The target is a YolD-like family protein from Chengkuizengella sediminis.

Target sequence: MILPEHKERINDYQYERDRKTKPVLAEEEVNVISQQLSDSILSESEITVELFRAFGQNAFKTGTVIKIDTQLSQIRLEHEDEYEWIKFDDIVGVS

Starting minibinder: LARIIREIRSYRRQLRAYARRLQRLERANDANLRALRKAGLSGARYNKERRKILFNHNTASAAVLLNAKNVRYFLRERQEELARIKAAQ

Predicted starting complex, target first:
């Protein structure tokens, strides 16, 4: 029988073991991503943004970049009738 | 210990420098758009020049934000390391 506090410690161990490290973007990656974001705004073209997740697989969001908010360090990504704000801190790729 | 504190101060200076660069980019973009409006270009030529100005601005701004993200990651690592050392004292 596993006690609640013992089960919680086991879950904490597995949780910490599976934590991914956020990738540091190289200069070429920064250049490519920044150009792709700018192209999406001005050409009104859809892109797919890869978002870092510390646990599990990275998320992929598809849409058109409507705005780059430099004060809040985020972009507004719109797809169909919906939108979301995405923090630059989470962006690790664009395709 | 002293190395970690120095690195934290250095990363904070870098983040402040990125913030200042974003302000300079915004001011430059505003100036470029004002100069474009004064140039008296017609329709298609105006739109072409405006798109170039905005592309360069958006690209430069995004690059600064992505580079600042790298520095914020390093700063957080050093702050967590410092906190661990203080907790062990």
């Amino acid at each position: 029988m596993i006690l609640p506090e013992h089960k919680e410690r086991i879950n904490d161990y597995q949780y910490e073991r599976d934590r991914k490290t956020k990738p540091v973007l190289a200069e070429e990656e920064v250049n490519v991503i920044s150009q792709q974001l700018s192209d999406s705004i001005l050409s009104e073209s859809e892109i797919t943004v890869e978002l870092f997740r510390a646990f599990g697989q990275n998320a992929f969001k598809t849409g058109t970049v409507i705005k780059i908010d430099t004060q809040l360090s985020q972009i507004r990504l719109e797809h169909e009738d919906e939108y979301e704000w995405i923090k630059f801190d989470d962006i690790v790729g664009v395709s | 210990l002293a190395r970690i504190i120095r690195e934290i101060r250095s990363y904070r200076r870098q983040l402040r420098a990125y913030a200042r660069r974003l302000q300079r980019l915004e001011r430059a973009n505003d100036a470029n758009l004002r100069a474009l409006r004064k140039a008296g270009l017609s329709g298609a030529r105006y739109n072409k020049e405006r798109r170039k100005i905005l592309f360069n601005h958006n690209t430069a701004s995004a690059a600064v934000l992505l580079n600042a993200k790298n520095v914020r990651y390093f700063l957080r690592e050093r702050q967590e390391e410092l906190a661990r050392i203080k907790a062990a004292q």

All structures and binding outcomes described here come from computation, and none has been measured.

## Ala63→Thr and Lys69→Leu

With Ala63→Thr and Lys69→Leu in its second helix, the binder is predicted to bind worse. Ala63 only grazes the target's Val30 and Ser34, whereas threonine rests against Val30 and hydrogen-bonds to Ser34. Leu69 keeps lysine's contact with the target's Asp89 and adds Phe88. Elsewhere, the binder's Arg51 loses a hydrogen bond, and its Leu22 and Leu65 lose some packing. Neither mutation can be blamed individually, and the starting sequence remains the working design.

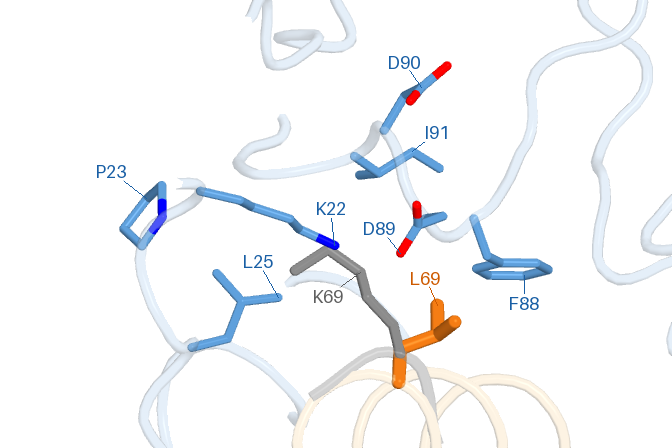
Lys69→Leu near the target's Phe88 and Asp89, with the old side chain gray, the new one orange and target residues blue. Dashes in these pictures mark polar contacts in a single prediction; the text follows the consensus of the predictions, so the two can differ.

## Asn58→Arg and Tyr73→Arg

The pair Asn58→Arg and Tyr73→Arg is predicted to bind much worse. Originally, Asn58 lies against the target's Ser38, and Tyr73 against its Lys22 and Val24. Arginine might crowd the first site or be repelled by Lys22 at the second, but the mutant has no reliable pose in which to check either idea.

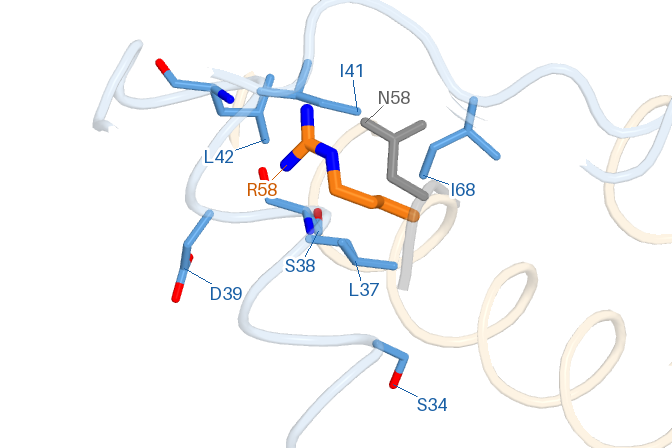
Asn58→Arg, overlaid on the earlier pose, near the target's Ser38, Ile41 and Ile68.

## Leu54→Ile and Ala63→Val

Combining Leu54→Ile with Ala63→Val makes predicted binding far worse, and the binder's placement becomes uncertain. Leu54 had touched the target's Leu42. Both new residues branch at the β-carbon, which tends to suit helices poorly, although either could be responsible.

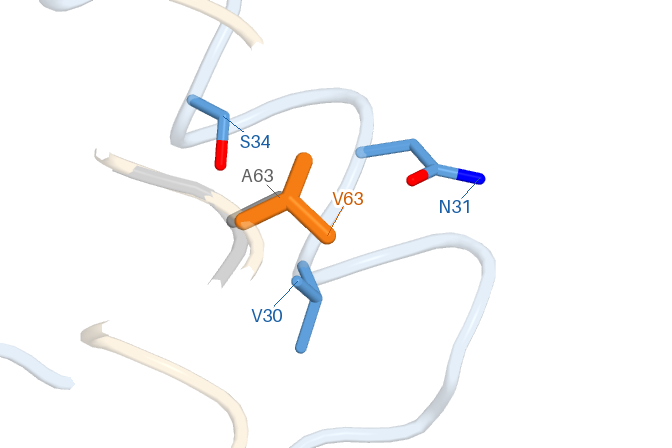
Ala63→Val beside the target's Val30, Asn31 and Ser34.

## Ala63→Lys

The Ala63→Lys mutant is predicted to bind better. Where alanine hardly reaches the target helix, lysine lies along Val30 and Ser34 and hydrogen-bonds to Asn31. The gain plausibly comes from pairing a flexible hydrocarbon stem with a polar tip. This becomes the working design.

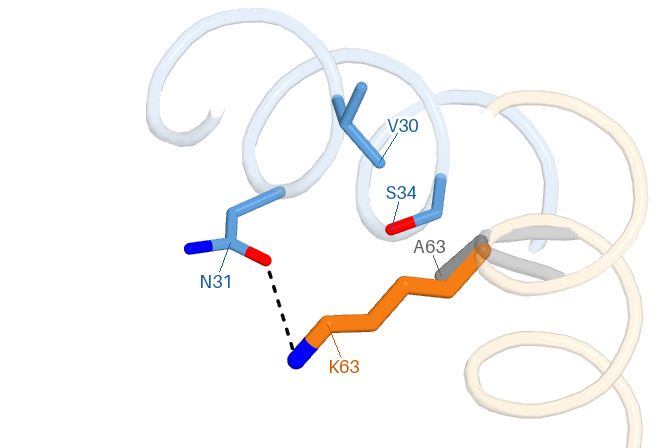
Ala63→Lys with the target's Val30, Asn31 and Ser34.

## Lys63→Leu

After Lys63→Leu, the binder is predicted to bind far worse, with no dependable pose. Leucine cannot hydrogen-bond to the target's Asn31, but neither could alanine, so its branched bulk may also fit badly against Val30 and Ser34. Lys63 stays.

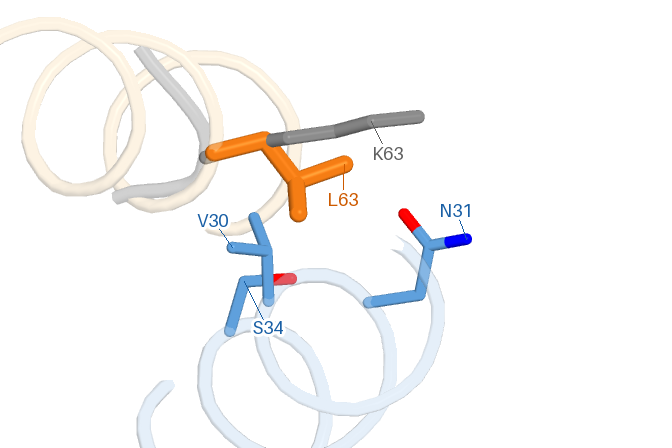
Lys63→Leu, superimposed on the earlier pose, by the target's Val30, Asn31 and Ser34.

## Arg51→Gln

Arg51→Gln leaves predicted binding about the same. Arginine only brushes the target's Leu42 in the working design, and glutamine sits against it more fully, while nearby contacts with the target's Ser38 rearrange. The charge seems dispensable, but without a gain the mutation is not kept.

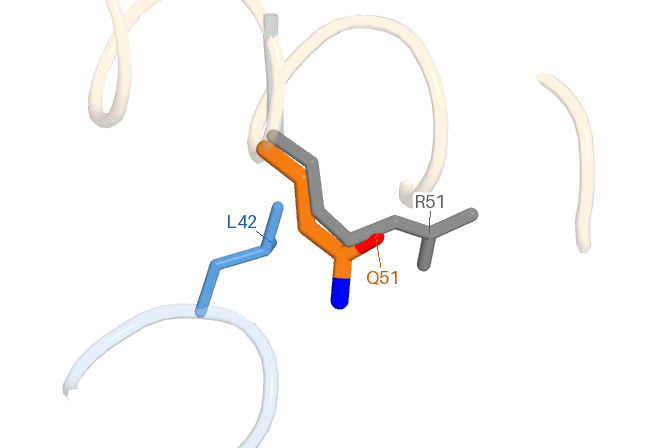
Arg51→Gln next to the target's Leu42.

## Leu65→Tyr

The mutant carrying Leu65→Tyr is predicted to bind much worse. Leucine nestles among the target's Thr70, Ser73 and Phe88, where a loop, a strand and a helix meet. No trustworthy pose emerges with tyrosine, whose rigid ring and hydroxyl are probably too large for this space.

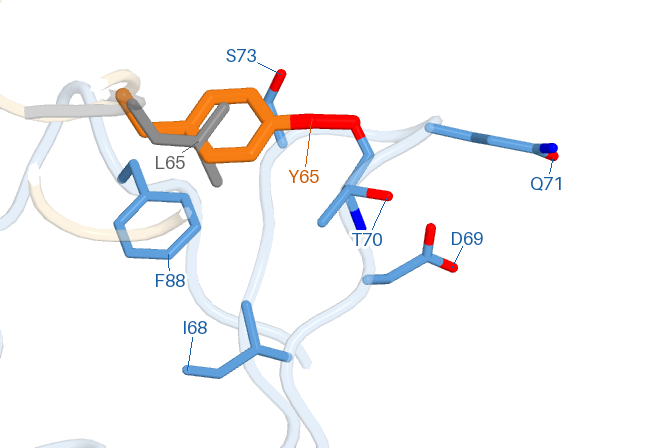
Leu65→Tyr among the target's Thr70, Ser73 and Phe88.

## Lys63→Glu and Leu65→Ile

Together, Lys63→Glu and Leu65→Ile make predicted binding far worse and leave the pose unresolved. Glutamate reverses the charge and cannot donate lysine's hydrogen bond to the target's Asn31. Isoleucine alters the shape presented to the target's Phe88. Their effects cannot be separated.

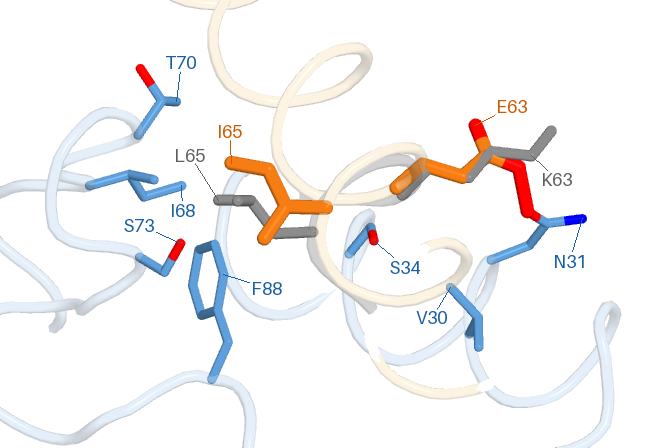
Leu65→Ile and Lys63→Glu, with the target's Val30, Asn31, Thr70 and Phe88.

## Leu66→Ile

Leu66→Ile is predicted to bind worse. Both side chains meet the same hydrophobic patch, the target's Val30, Ile33 and Phe88, so the contacts do not explain the loss. A subtler misfit or isoleucine's lower helix propensity might. Leu66 is retained.

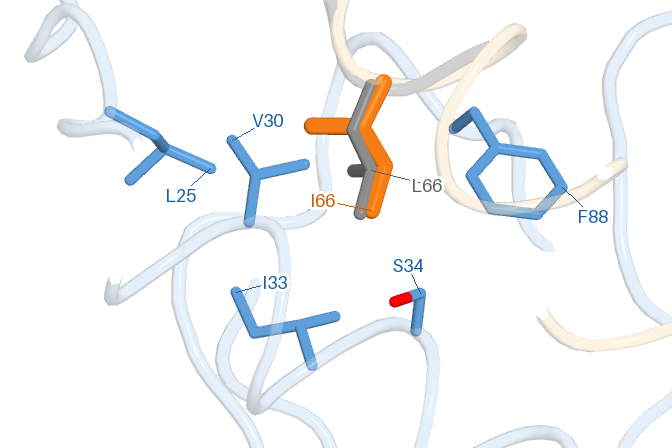
Leu66→Ile against the target's Val30, Ile33 and Phe88.

## Leu22→Phe and Phe55→Leu

With Leu22→Phe and Phe55→Leu, the mutant is predicted to bind far worse and has no convincing placement. Leu22, on the binder's first helix, only skims the target's Thr70, while Phe55 covers the target's Ser38 and Leu42. Losing that broad ring could be costly, but so could the added bulk at position 22.

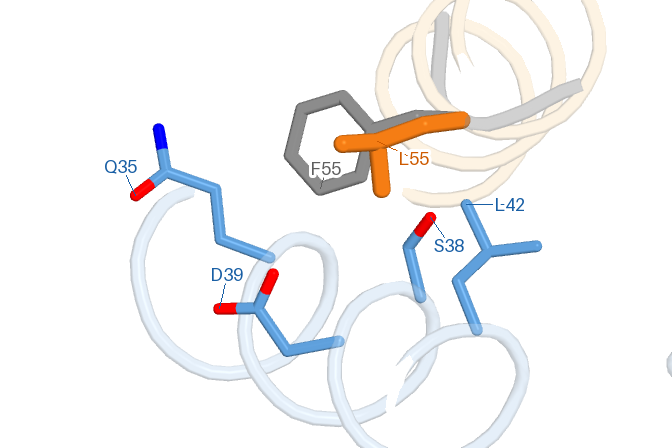
Phe55→Leu, placed on the earlier pose, near the target's Gln35, Ser38 and Leu42.

## Leu54→Glu and Phe74→Lys

The mutant with Leu54→Glu and Phe74→Lys is predicted to bind better. Glu54 gives up leucine's contact with the target's Leu42 and finds no lasting partner. Lys74 touches the target's Val24, as phenylalanine did, and the binder's Asn70 gains packing on the target's Leu25. These shifts do not clearly explain the gain, though charged residues may suit these edge positions by facing water. Both mutations enter the working design.

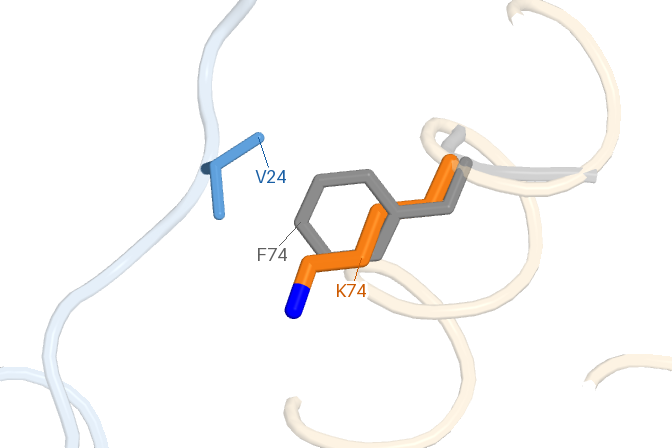
Phe74→Lys beside the target's Val24.

## Lys86→Leu

Predicted binding is essentially unchanged by Lys86→Leu. Near the binder's C-terminus, neither residue makes a persistent contact with the target, so the added hydrophobic surface has nothing to pair with. Lysine stays.

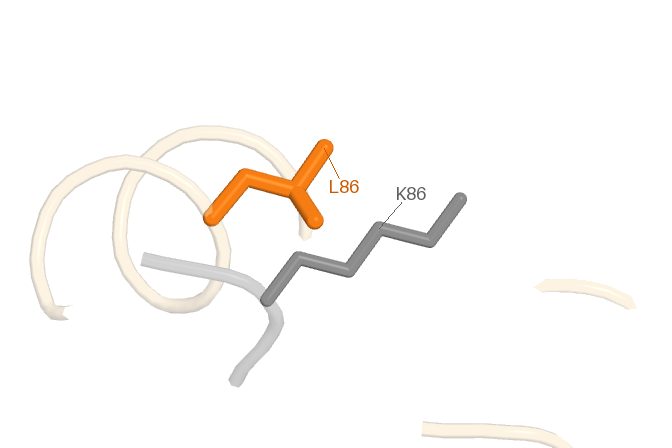
Lys86→Leu, with no target residue close enough to be drawn.

## Thr59→Ile and Leu65→Lys

Introducing Thr59→Ile and Leu65→Lys gives a mutant predicted to bind much worse, without a reliable pose. Thr59 touches the target's Ser34 and hydrogen-bonds to its Ser38, and isoleucine lacks the hydroxyl. Lys65 would bring a charge into the space beside the target's Phe88. Either change could contribute.

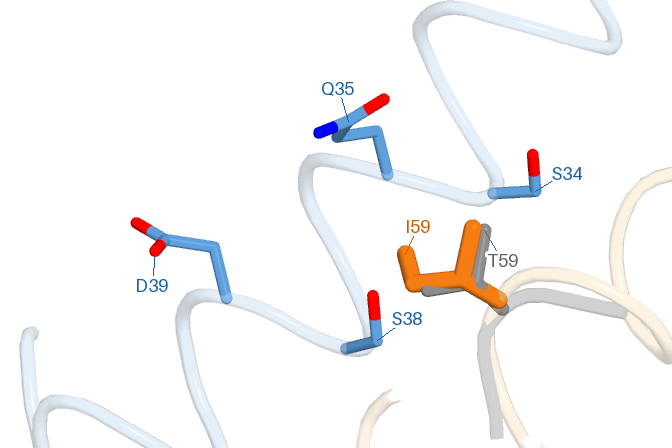
Thr59→Ile, overlaid on the earlier pose, near the target's Ser34, Gln35 and Ser38.

## Lys69→Ala

With Lys69→Ala, the binder is predicted to bind better. In the working design, lysine lies against the target's Phe88 and Asp89 without forming a salt bridge. Alanine touches only Asp89, and the binder's Leu66 now reaches the target's Ile91, although its Asn70 loses packing on Leu25. A smaller side chain may let the helix settle more comfortably. Ala69 is carried forward.

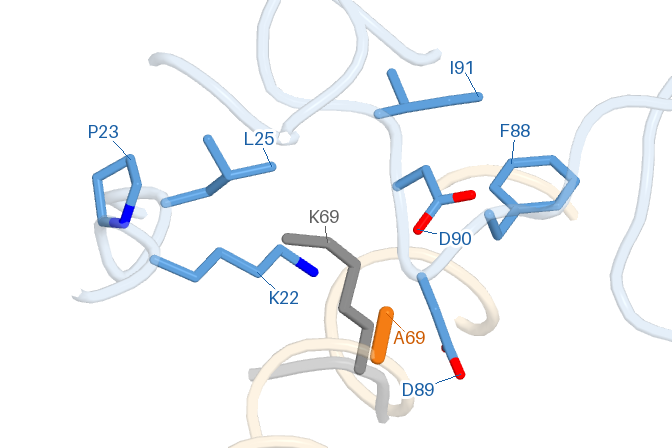
Lys69→Ala near the target's Phe88, Asp89 and Ile91.

## Thr59→Trp

The Thr59→Trp mutant is predicted to bind about as well as the working design. Threonine contacts the target's Ser34 and Ser38; tryptophan spreads further, over Gln35, and hydrogen-bonds to Ser34 and the backbone of Asn31. The site appears to have room for a large ring, but the extra contacts bring no evident advantage. Thr59 remains.

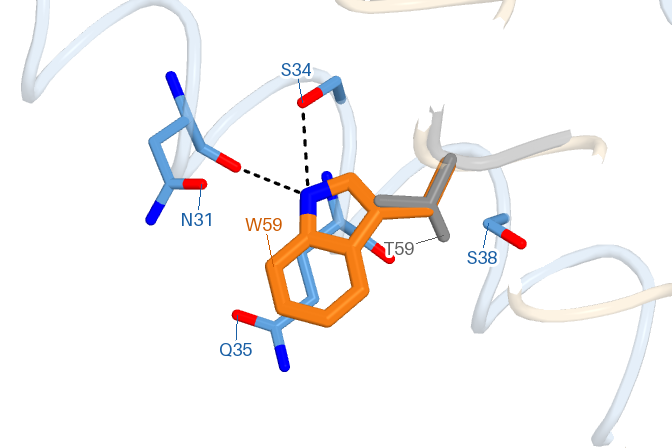
Thr59→Trp along the target's Asn31, Ser34, Gln35 and Ser38.

## Ala62→Lys

Ala62→Lys is predicted to bind far worse, and no well-defined complex results. Alanine's methyl group sits against the target's Ser34 and Phe88, in the middle of the interface. A long, charged side chain probably finds neither room nor water there.

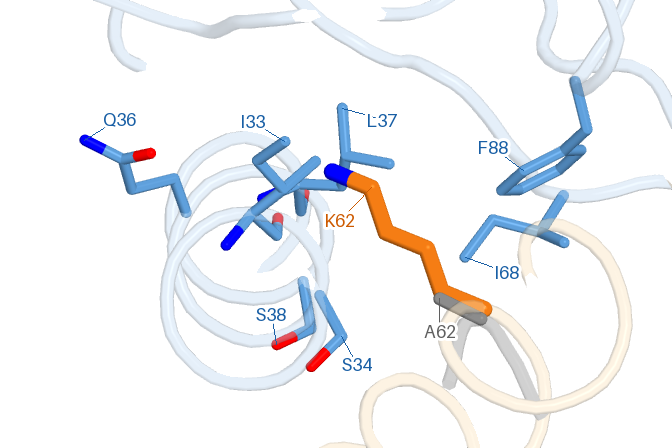
Ala62→Lys, superimposed on the earlier pose, among the target's Ser34, Leu37 and Phe88.

## Ala69→Trp

Predicted binding becomes much worse with Ala69→Trp. Tryptophan adds the target's Phe88 to alanine's contact with Asp89, but the binder's Leu66 loses the target's Ile91, and its Asn58 loses Ser38. Bulk here may hold the helix away from the surface, a reading consistent with the lysine and leucine versions. Ala69 is kept.

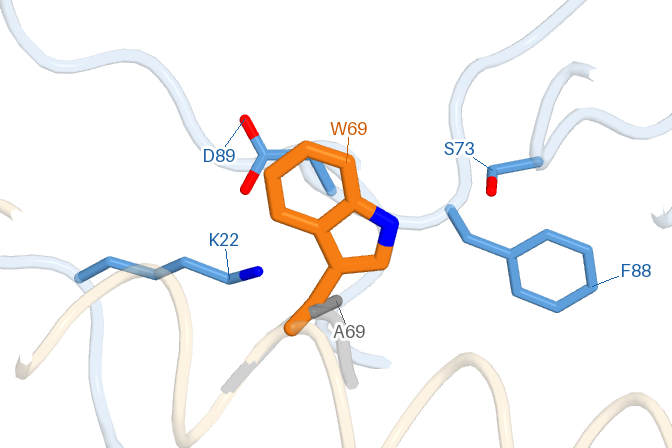
Ala69→Trp by the target's Lys22, Phe88 and Asp89.

## What the target asks of a binder

The best design carries Leu54→Glu, Ala63→Lys, Lys69→Ala and Phe74→Lys. It is predicted to bind far better than the starting design, with a confidently modelled interface.

Final sequence: LARIIREIRSYRRQLRAYARRLQRLERANDANLRALRKAGLSGARYNKERRKIEFNHNTASAKVLLNAANVRYKLRERQEELARIKAAQ

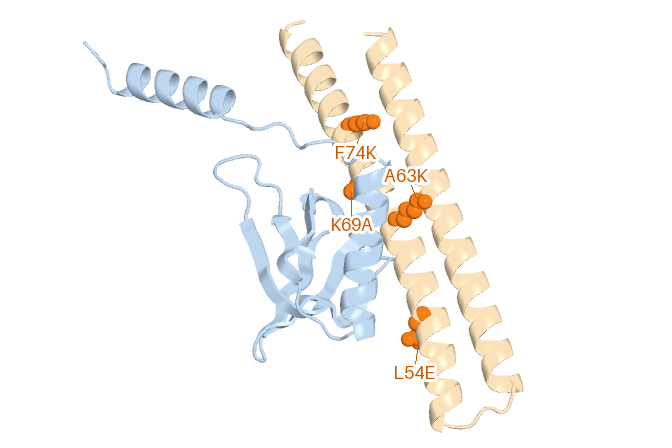
The final complex, with the target pale blue, the binder pale orange and the side chains that differ from the start as orange spheres.

The predictions favor a long binder helix with a closely fitted hydrophobic center. Leucine suits position 65, among the target's Thr70, Ser73 and Phe88, and position 66, against its Val30, Ile33, Phe88 and Ile91. Alanine is preferred at binder positions 62 and 69, where space seems scarce. Position 63 favors lysine, which can lie along the target helix and hydrogen-bond to Asn31.

Around this center, the binder's Phe55 covers the target's Leu42, and its Thr59 hydrogen-bonds to Ser38. The binder's Asn70 and Tyr73 bond to the backbone of the target loop at Leu25 and Lys22, while its Arg72 and Glu80 form salt bridges with the target's Asp89 and Arg19. None of these is shown to be essential on its own. Binder positions 51, 59 and 86 tolerate substitution, and charged residues are favored at 54 and 74 as a pair.

The predictions argue against bulky side chains at binder positions 62 and 69, tyrosine at 65, isoleucine at 66 and leucine at 63. On this surface, they appear to reward fit more than added contact.